Q: What chemical problem does this site pose?

A: The target, a WYL domain-containing protein from Pallidibacillus, offers a strand surface where greasy side chains lie among polar and charged ones. A binder must cover the former without burying the latter unpartnered. All structures and binding effects here are model predictions, not experimental findings.

Q: Here are the sequences.

Target: MQGLLIKCAVDKKPVEIIYQSKKGTISQRTILIKKVNQQQILAYCYQKRQIRSFIIEQILAVQPVKKRFTTPA

Starting 92-residue minibinder: SSEDFRAFLRYLRKFLRAIKRGNIRKAKRYLAELVSIVFGKGKGRKWYLPLSKKSRRRQVKNFFALLRFLVRQLPPDQRREARRIIREIRRQ

Predicted starting complex, target first:
């Protein structure tokens, strides 16, 4: 997990995360990671339009974002 | 789609059985497939789920929190059926 987050930060690649807040609320966020340490990341959150900290242990799932959306339907 | 929901149910049953058998690695793999069905693999990249070094109980708690979130993304009729299956398998 941490290795993937570091690579995305270095490559300046946005990621999708599923994140559980301290209150237990689960949400999907699109973030641009700025800094990574062992416990948390500092990232721009596209939904909130601001820099926020995310606790790595509370990240439930991660996917690097592709540039393009295509729907066959 | 109907095909996507049938796949969801197959992996849901596999996930629940893996949890009951204590096979956390398989449970993680099946849960990642469930995430991919709900949010799509169409971006060409896999969803990655962490395996925590922390307690197994906390890991399982996080897996079920994620599962409940995925179920909430389903249409109401599919959500009801998925919840019924979860109750059935966990009861045993």
């Amino acid at each position: 997990m941490q290795g993937l987050l570091i690579k995305c930060a270095v490559d300046k690649k946005p990621v999708e995360i599923i994140y559980q807040s301290k209150k237990g609320t689960i949400s999907q966020r699109t973030i641009l990671i700025k800094k990574v340490n062992q416990q948390q990341i500092l990232a721009y959150c596209y939904q909130k339009r601001q820099i926020r900290s995310f606790i790595i242990e509370q990240i439930l799932a991660v996917q690097p974002v592709k540039k393009r959306f295509t729907t066959p339907a | 789609s109907s095909e996507d929901f049938r796949a969801f149910l197959r992996y849901l049953r596999k996930f629940l059985r893996a949890i009951k058998r204590g096979n956390i690695r398989k449970a993680k793999r099946y849960l990642a497939e469930l995430v991919s069905i709900v949010f799509g693999k169409g971006k060409g990249r896999k969803w990655y789920l962490p395996l925590s070094k922390k307690s197994r109980r906390r890991q399982v708690k996080n897996f079920f929190a994620l599962l409940r979130f995925l179920v909430r993304q389903l249409p109401p009729d599919q959500r009801r059926e998925a919840r019924r299956i979860i109750r059935e398998i966990r009861r045993q």

Mutations are always in the binder, and each variant is compared with the incumbent, the best design so far. What do A65->D and F69->Y do in the third helix?

A: Predicted affinity rises, and both are kept. Alanine only grazes target Q20 and I26, whereas aspartate hydrogen-bonds to Q20. Tyrosine preserves the ring's packing against target I18, I26 and S27. The new bond is a plausible cause, though neither mutation is tested alone.

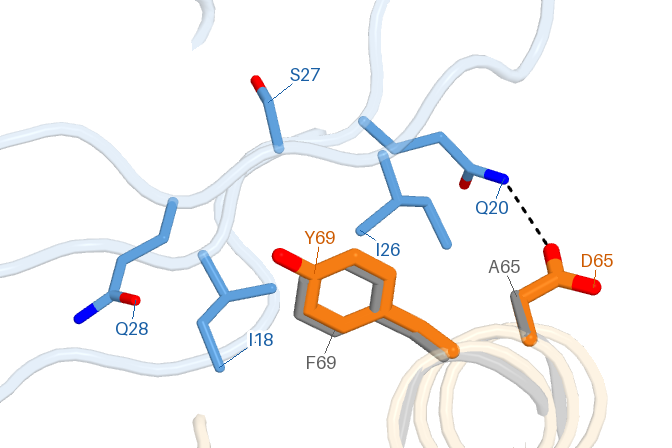
A65->D and F69->Y near target I18, Q20, I26 and S27, with old side chains gray, new ones orange and target residues blue. In every panel, a dashed line is a polar contact in that particular model; some don't hold up in repeat predictions, and the text doesn't count them.

Q: What about K41->S with P50->G, in the long loop?

A: The variant is predicted to bind more weakly and is dropped. Glycine trades proline's packing on target M1 and L60 for a backbone hydrogen bond to L60. Meanwhile, binder positions 40, 41 and 45 lose their backbone bonds to target Q63, perhaps because the loop loosens.

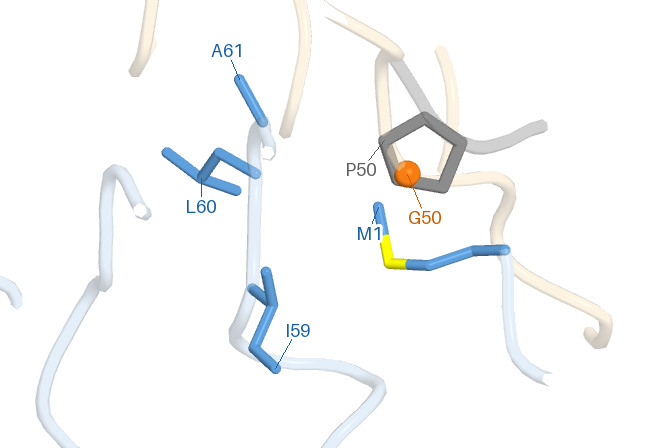
P50->G beside target M1, L60 and A61.

Q: And W47->P with P50->L?

A: This pair is predicted to be damaging. Tryptophan spreads across target E16, I17, I18, A61, V62 and Q63, a patch that proline hardly reaches. Leucine only brushes target L60 and A61. The binder shifts, and its Y48 loses a backbone bond to target V62.

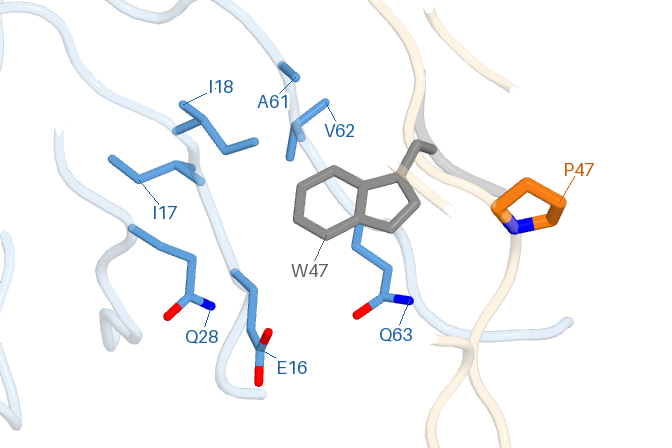
W47->P facing target E16, I18 and A61 to Q63.

Q: How does R45->D with Y69->V fare?

A: Predicted affinity falls sharply. Aspartate removes a positive charge near target K13 and forms a salt bridge with target K66, but gives up arginine's backbone bond to target Q63 and packing on P64. Valine retains only target I26 from tyrosine's patch. The better charge pairing apparently cannot offset these losses.

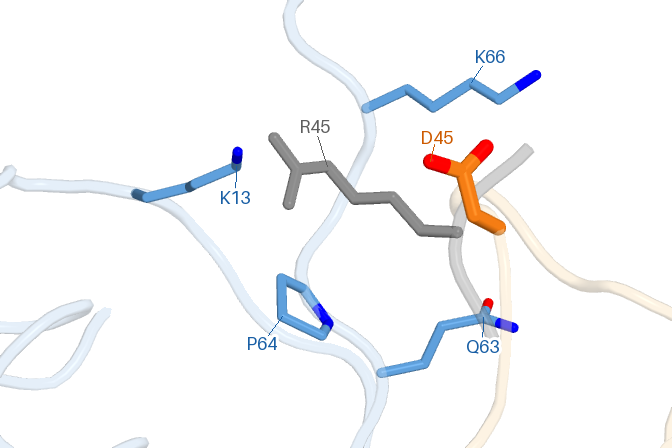
R45->D among target K13, Q63, P64 and K66.

Q: What happens with L66->Q and Y69->T?

A: The variant is far less likely to bind, by the model, and has no reliable placement. In the incumbent, leucine rests on target I18 and L60, with tyrosine also covering I18. Polar replacements probably suit this greasy surface poorly.

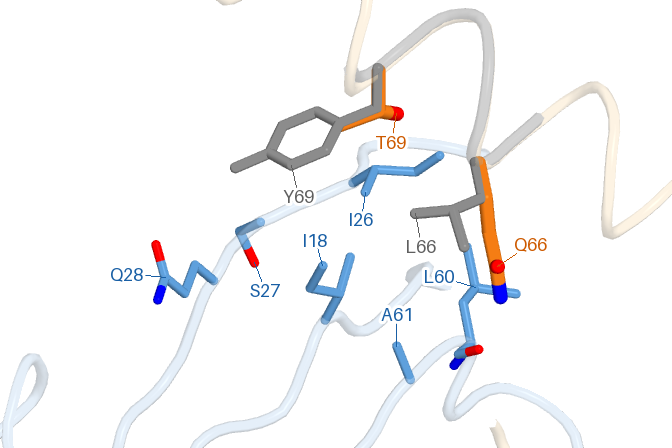
L66->Q and Y69->T overlaid on the incumbent's pose, near target I18, I26 and L60.

Q: What of W47->F with L49->P?

A: Together they are predicted to be severely damaging. The binder moves, leaving phenylalanine on target L60, away from tryptophan's patch. Proline loses leucine's contact with target A61, and binder Y48 no longer bonds to target V62. Proline's constrained backbone may distort this stretch.

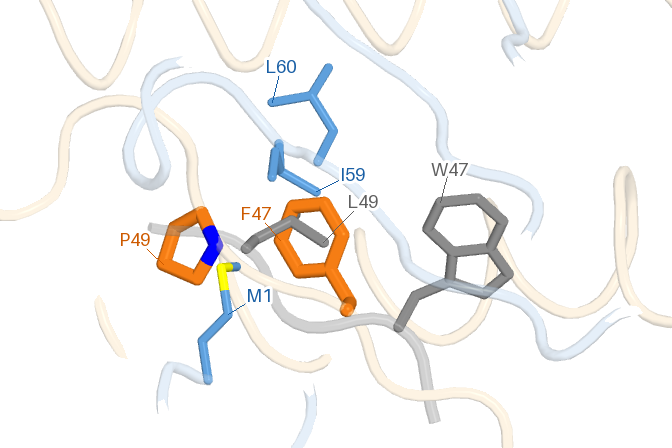
W47->F and L49->P near target M1, I59 and L60, with the old binder overlaid on the new pose.

Q: Suppose W47->F comes with Y69->F instead?

A: Predicted affinity falls. F47 reaches target E16 and A61 to Q63 but misses I17 and I18, while F69 keeps tyrosine's packing partners. That points to the smaller ring at 47, although binder G40 and R45 also lose backbone bonds to target Q63.

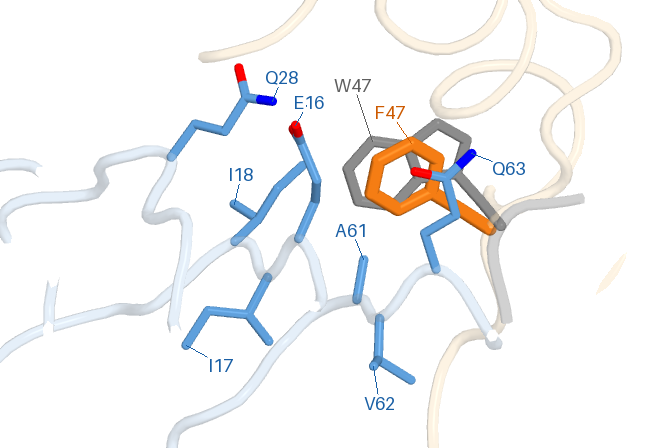
W47->F against target E16, I17, I18 and A61 to Q63.

Q: What about F39->Y in the second helix, with K54->R in the loop?

A: They are predicted to be tolerated, with no gain, so the incumbent stays. Either ring at 39 lies against target I18 and Q28. Arginine lacks lysine's salt bridge to target E57, which suggests that bridge is dispensable.

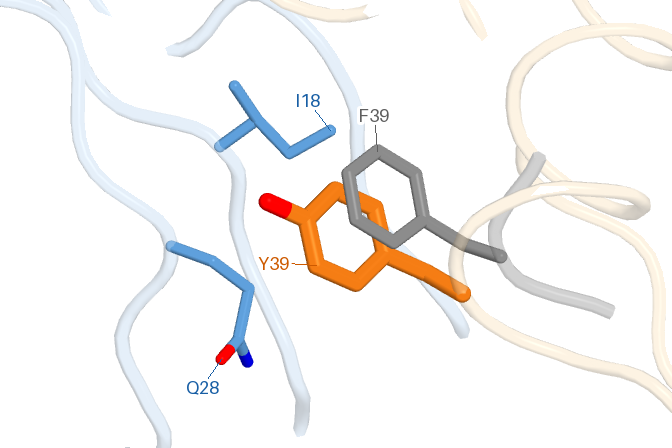
F39->Y beside target I18 and Q28.

Q: And W47->P paired with Y69->F?

A: This variant is less likely to bind, by the model. Of tryptophan's broad patch, proline holds only target Q63. Phenylalanine packs as tyrosine does, so the uncovered strand surface is the likelier cause.

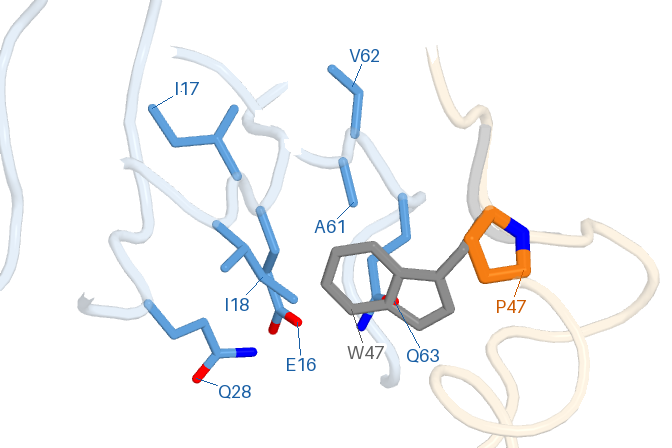
W47->P opposite target E16, I18, V62 and Q63.

Q: What does L49->V do alone?

A: It is predicted to be advantageous and joins the incumbent. Leucine packs against target A61, whereas valine only skims L60 and A61. Binder S52 gains a hydrogen bond to target E57, while binder R58 loses its salt bridge there. These contacts do not clearly explain the gain, but valine's preference for an extended backbone may help.

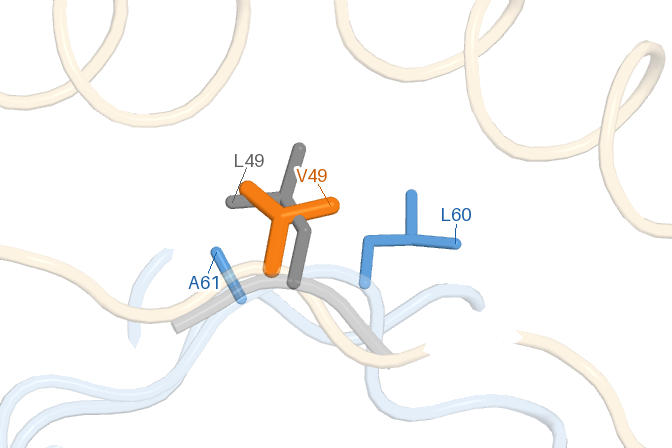
L49->V next to target L60 and A61.

Q: How do Y48->F and K53->H compare?

A: Predicted affinity is essentially unchanged, and neither is adopted. Phenylalanine keeps the packing on target M1 and the backbone bond to target V62, and histidine keeps the backbone bond to target E57. Main-chain bonds can survive a side-chain swap, and the tyrosine hydroxyl seems unnecessary.

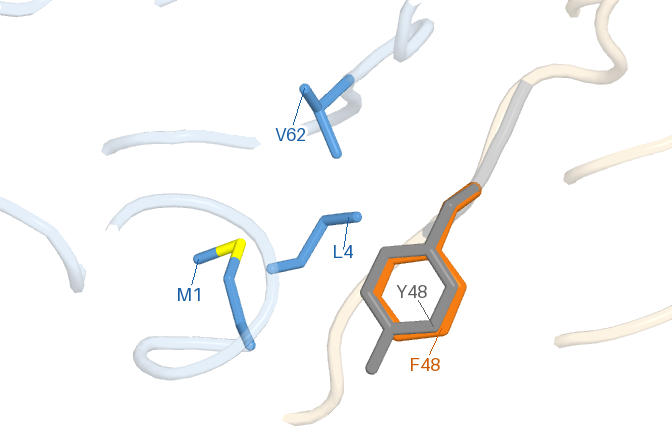
Y48->F near target M1, L4 and V62.

Q: What about F39->L with P50->A?

A: The variant is predicted to bind more tightly and becomes the incumbent. Leucine keeps target I18 but lets go of Q28. Alanine leaves target M1, still packs on L60 and adds a backbone hydrogen bond to it, plausibly through the amide hydrogen that proline lacks. Glycine makes that bond without the packing, so having both may matter, though F39->L could also contribute.

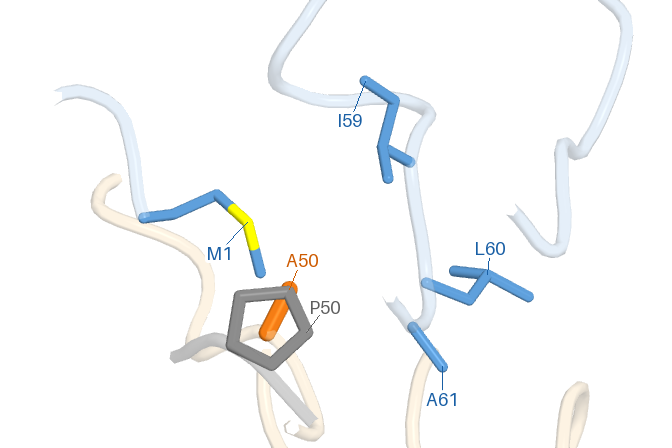
P50->A alongside target M1, I59, L60 and A61.

Q: And R45->L with K53->T?

A: Predicted affinity drops. Arginine lies along target P64, V65 and K66 and bonds through its backbone to Q63, while leucine merely packs on Q63. Position 53 makes only glancing contact either way, so losing arginine's reach is the likelier explanation.

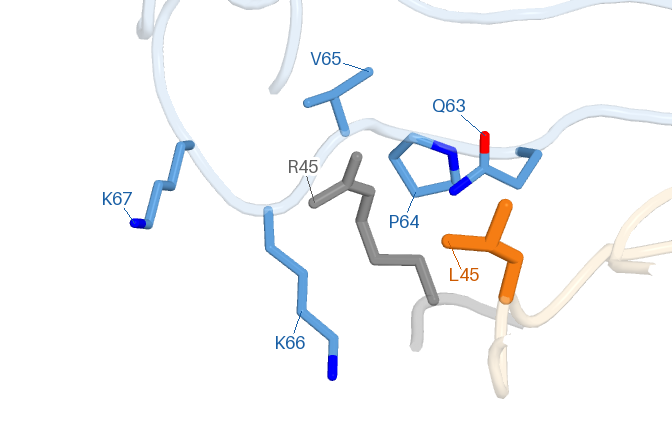
R45->L by target Q63 to K67.

Q: What comes of W47->L with Y69->M?

A: The variant is much less likely to bind, by the model, which cannot place it confidently. Both replacements are hydrophobic, but neither offers a flat ring like those covering the target's strands around I18 and I26. Greasiness alone seems insufficient.

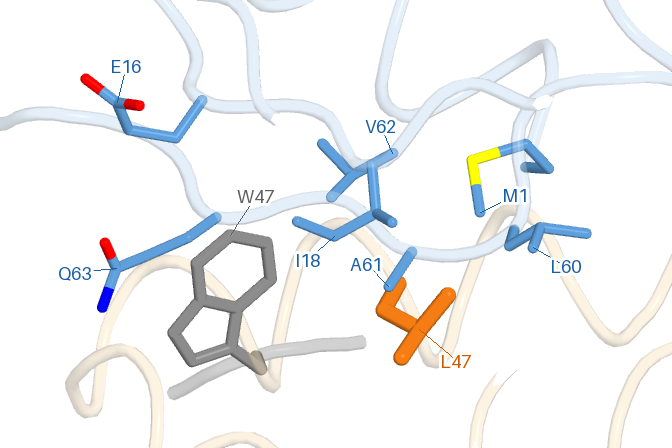
W47->L overlaid on the incumbent's pose, near target E16, I18 and A61 to Q63.

Q: What does K41->R do?

A: It is predicted to be tolerated but brings no advantage, so lysine stays. Arginine keeps the charge and turns a faint contact with target Q63 into a backbone hydrogen bond. An extra bond need not raise predicted affinity.

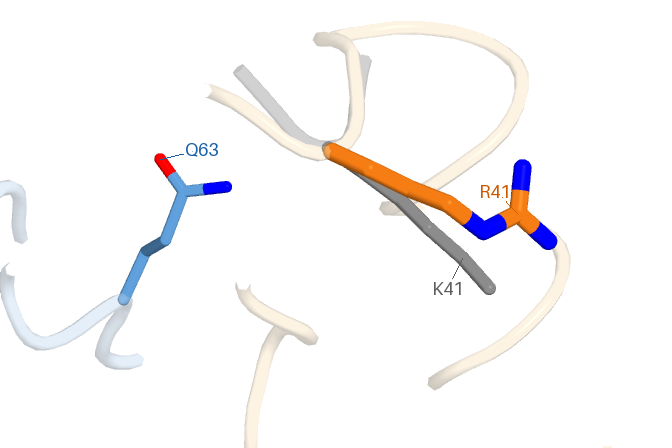
K41->R beside target Q63.

Q: How about W47->I with Y69->V?

A: The pair is predicted to be highly damaging, and no dependable binding arrangement emerges. These short, branched side chains probably cannot span tryptophan's patch from target E16 to Q63, or tyrosine's on target I18 and I26.

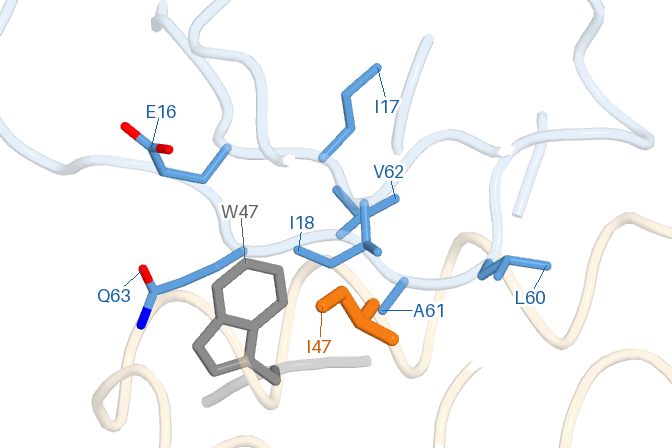
W47->I overlaid on the incumbent's pose, facing target E16, I18 and A61 to Q63.

Q: And L39->Y with G40->A?

A: Predicted affinity holds about level, and the incumbent remains. Tyrosine keeps target I18 and regains Q28, while alanine loses glycine's backbone bond to target Q63. The effects may cancel, or both may be small.

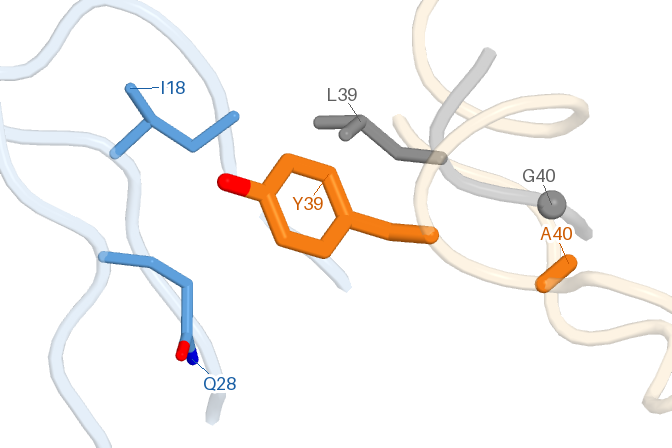
L39->Y and G40->A near target I18 and Q28.

Q: What do W47->F and Y69->F do in this incumbent?

A: Predicted affinity falls steeply, further than with the same pair earlier, and the binder's placement is uncertain. The incumbent now carries L39, V49 and A50, and may depend more on tryptophan's coverage of the target's strands or tyrosine's hold on target I18 and I26.

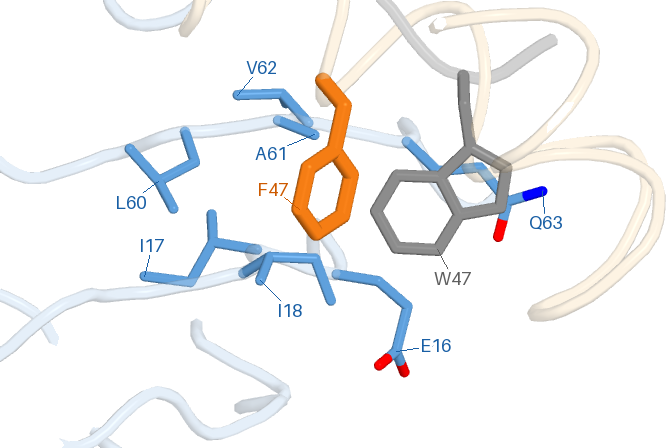
W47->F overlaid on the incumbent's pose, by target E16, I17, I18 and A61 to Q63.

Q: What about K53->H with R72->G?

A: The variant is predicted to bind far more weakly. The contacts explain little: position 53 only grazes target E57 either way, position 72 has no lasting target contact, and binder K54 loses its packing on E57. Since K53->H is tolerated in an earlier variant, glycine destabilizing the third helix is a reasonable guess.

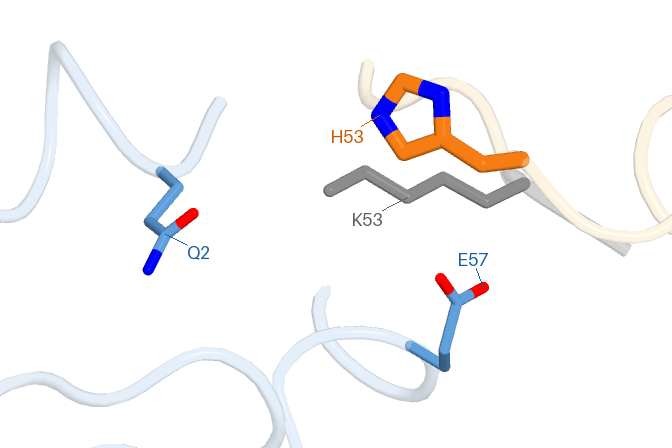
K53->H near target Q2 and E57.

Q: Which design is best overall?

A: The one carrying F39->L, L49->V, P50->A, A65->D and F69->Y. It is predicted to bind much more tightly than the start, with a confidently modelled interface.

Final design: SSEDFRAFLRYLRKFLRAIKRGNIRKAKRYLAELVSIVLGKGKGRKWYVALSKKSRRRQVKNFFDLLRYLVRQLPPDQRREARRIIREIRRQ

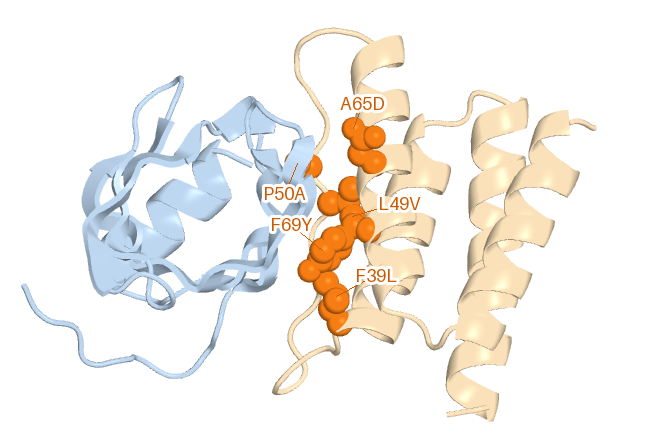
The final complex, with the target pale blue, the binder pale orange and side chains that differ from the start as orange spheres.

Q: What does this target want from a binder?

A: The predictions favor a loop running along the target's L60 to Q63 strand. Binder W47 supplies a broad ring, position 48 an aromatic residue whose backbone bonds to target V62, and A50 both packing and a backbone bond at target L60. Valine is preferred to leucine at 49, and arginine's long side chain suits 45.

From the helices, they favor hydrophobic cover of target I18 by binder L39, L66 and Y69, with D65 hydrogen-bonding to target Q20. Binder positions 39, 41 and 54 accept the similar side chains tried.

They disfavor shrinking W47, losing the ring at 69, a polar residue at 66, proline at 49 and glycine at 72. Those warnings all rest on paired mutations, so the ones seen repeatedly, at 47 and 69, are the firmest.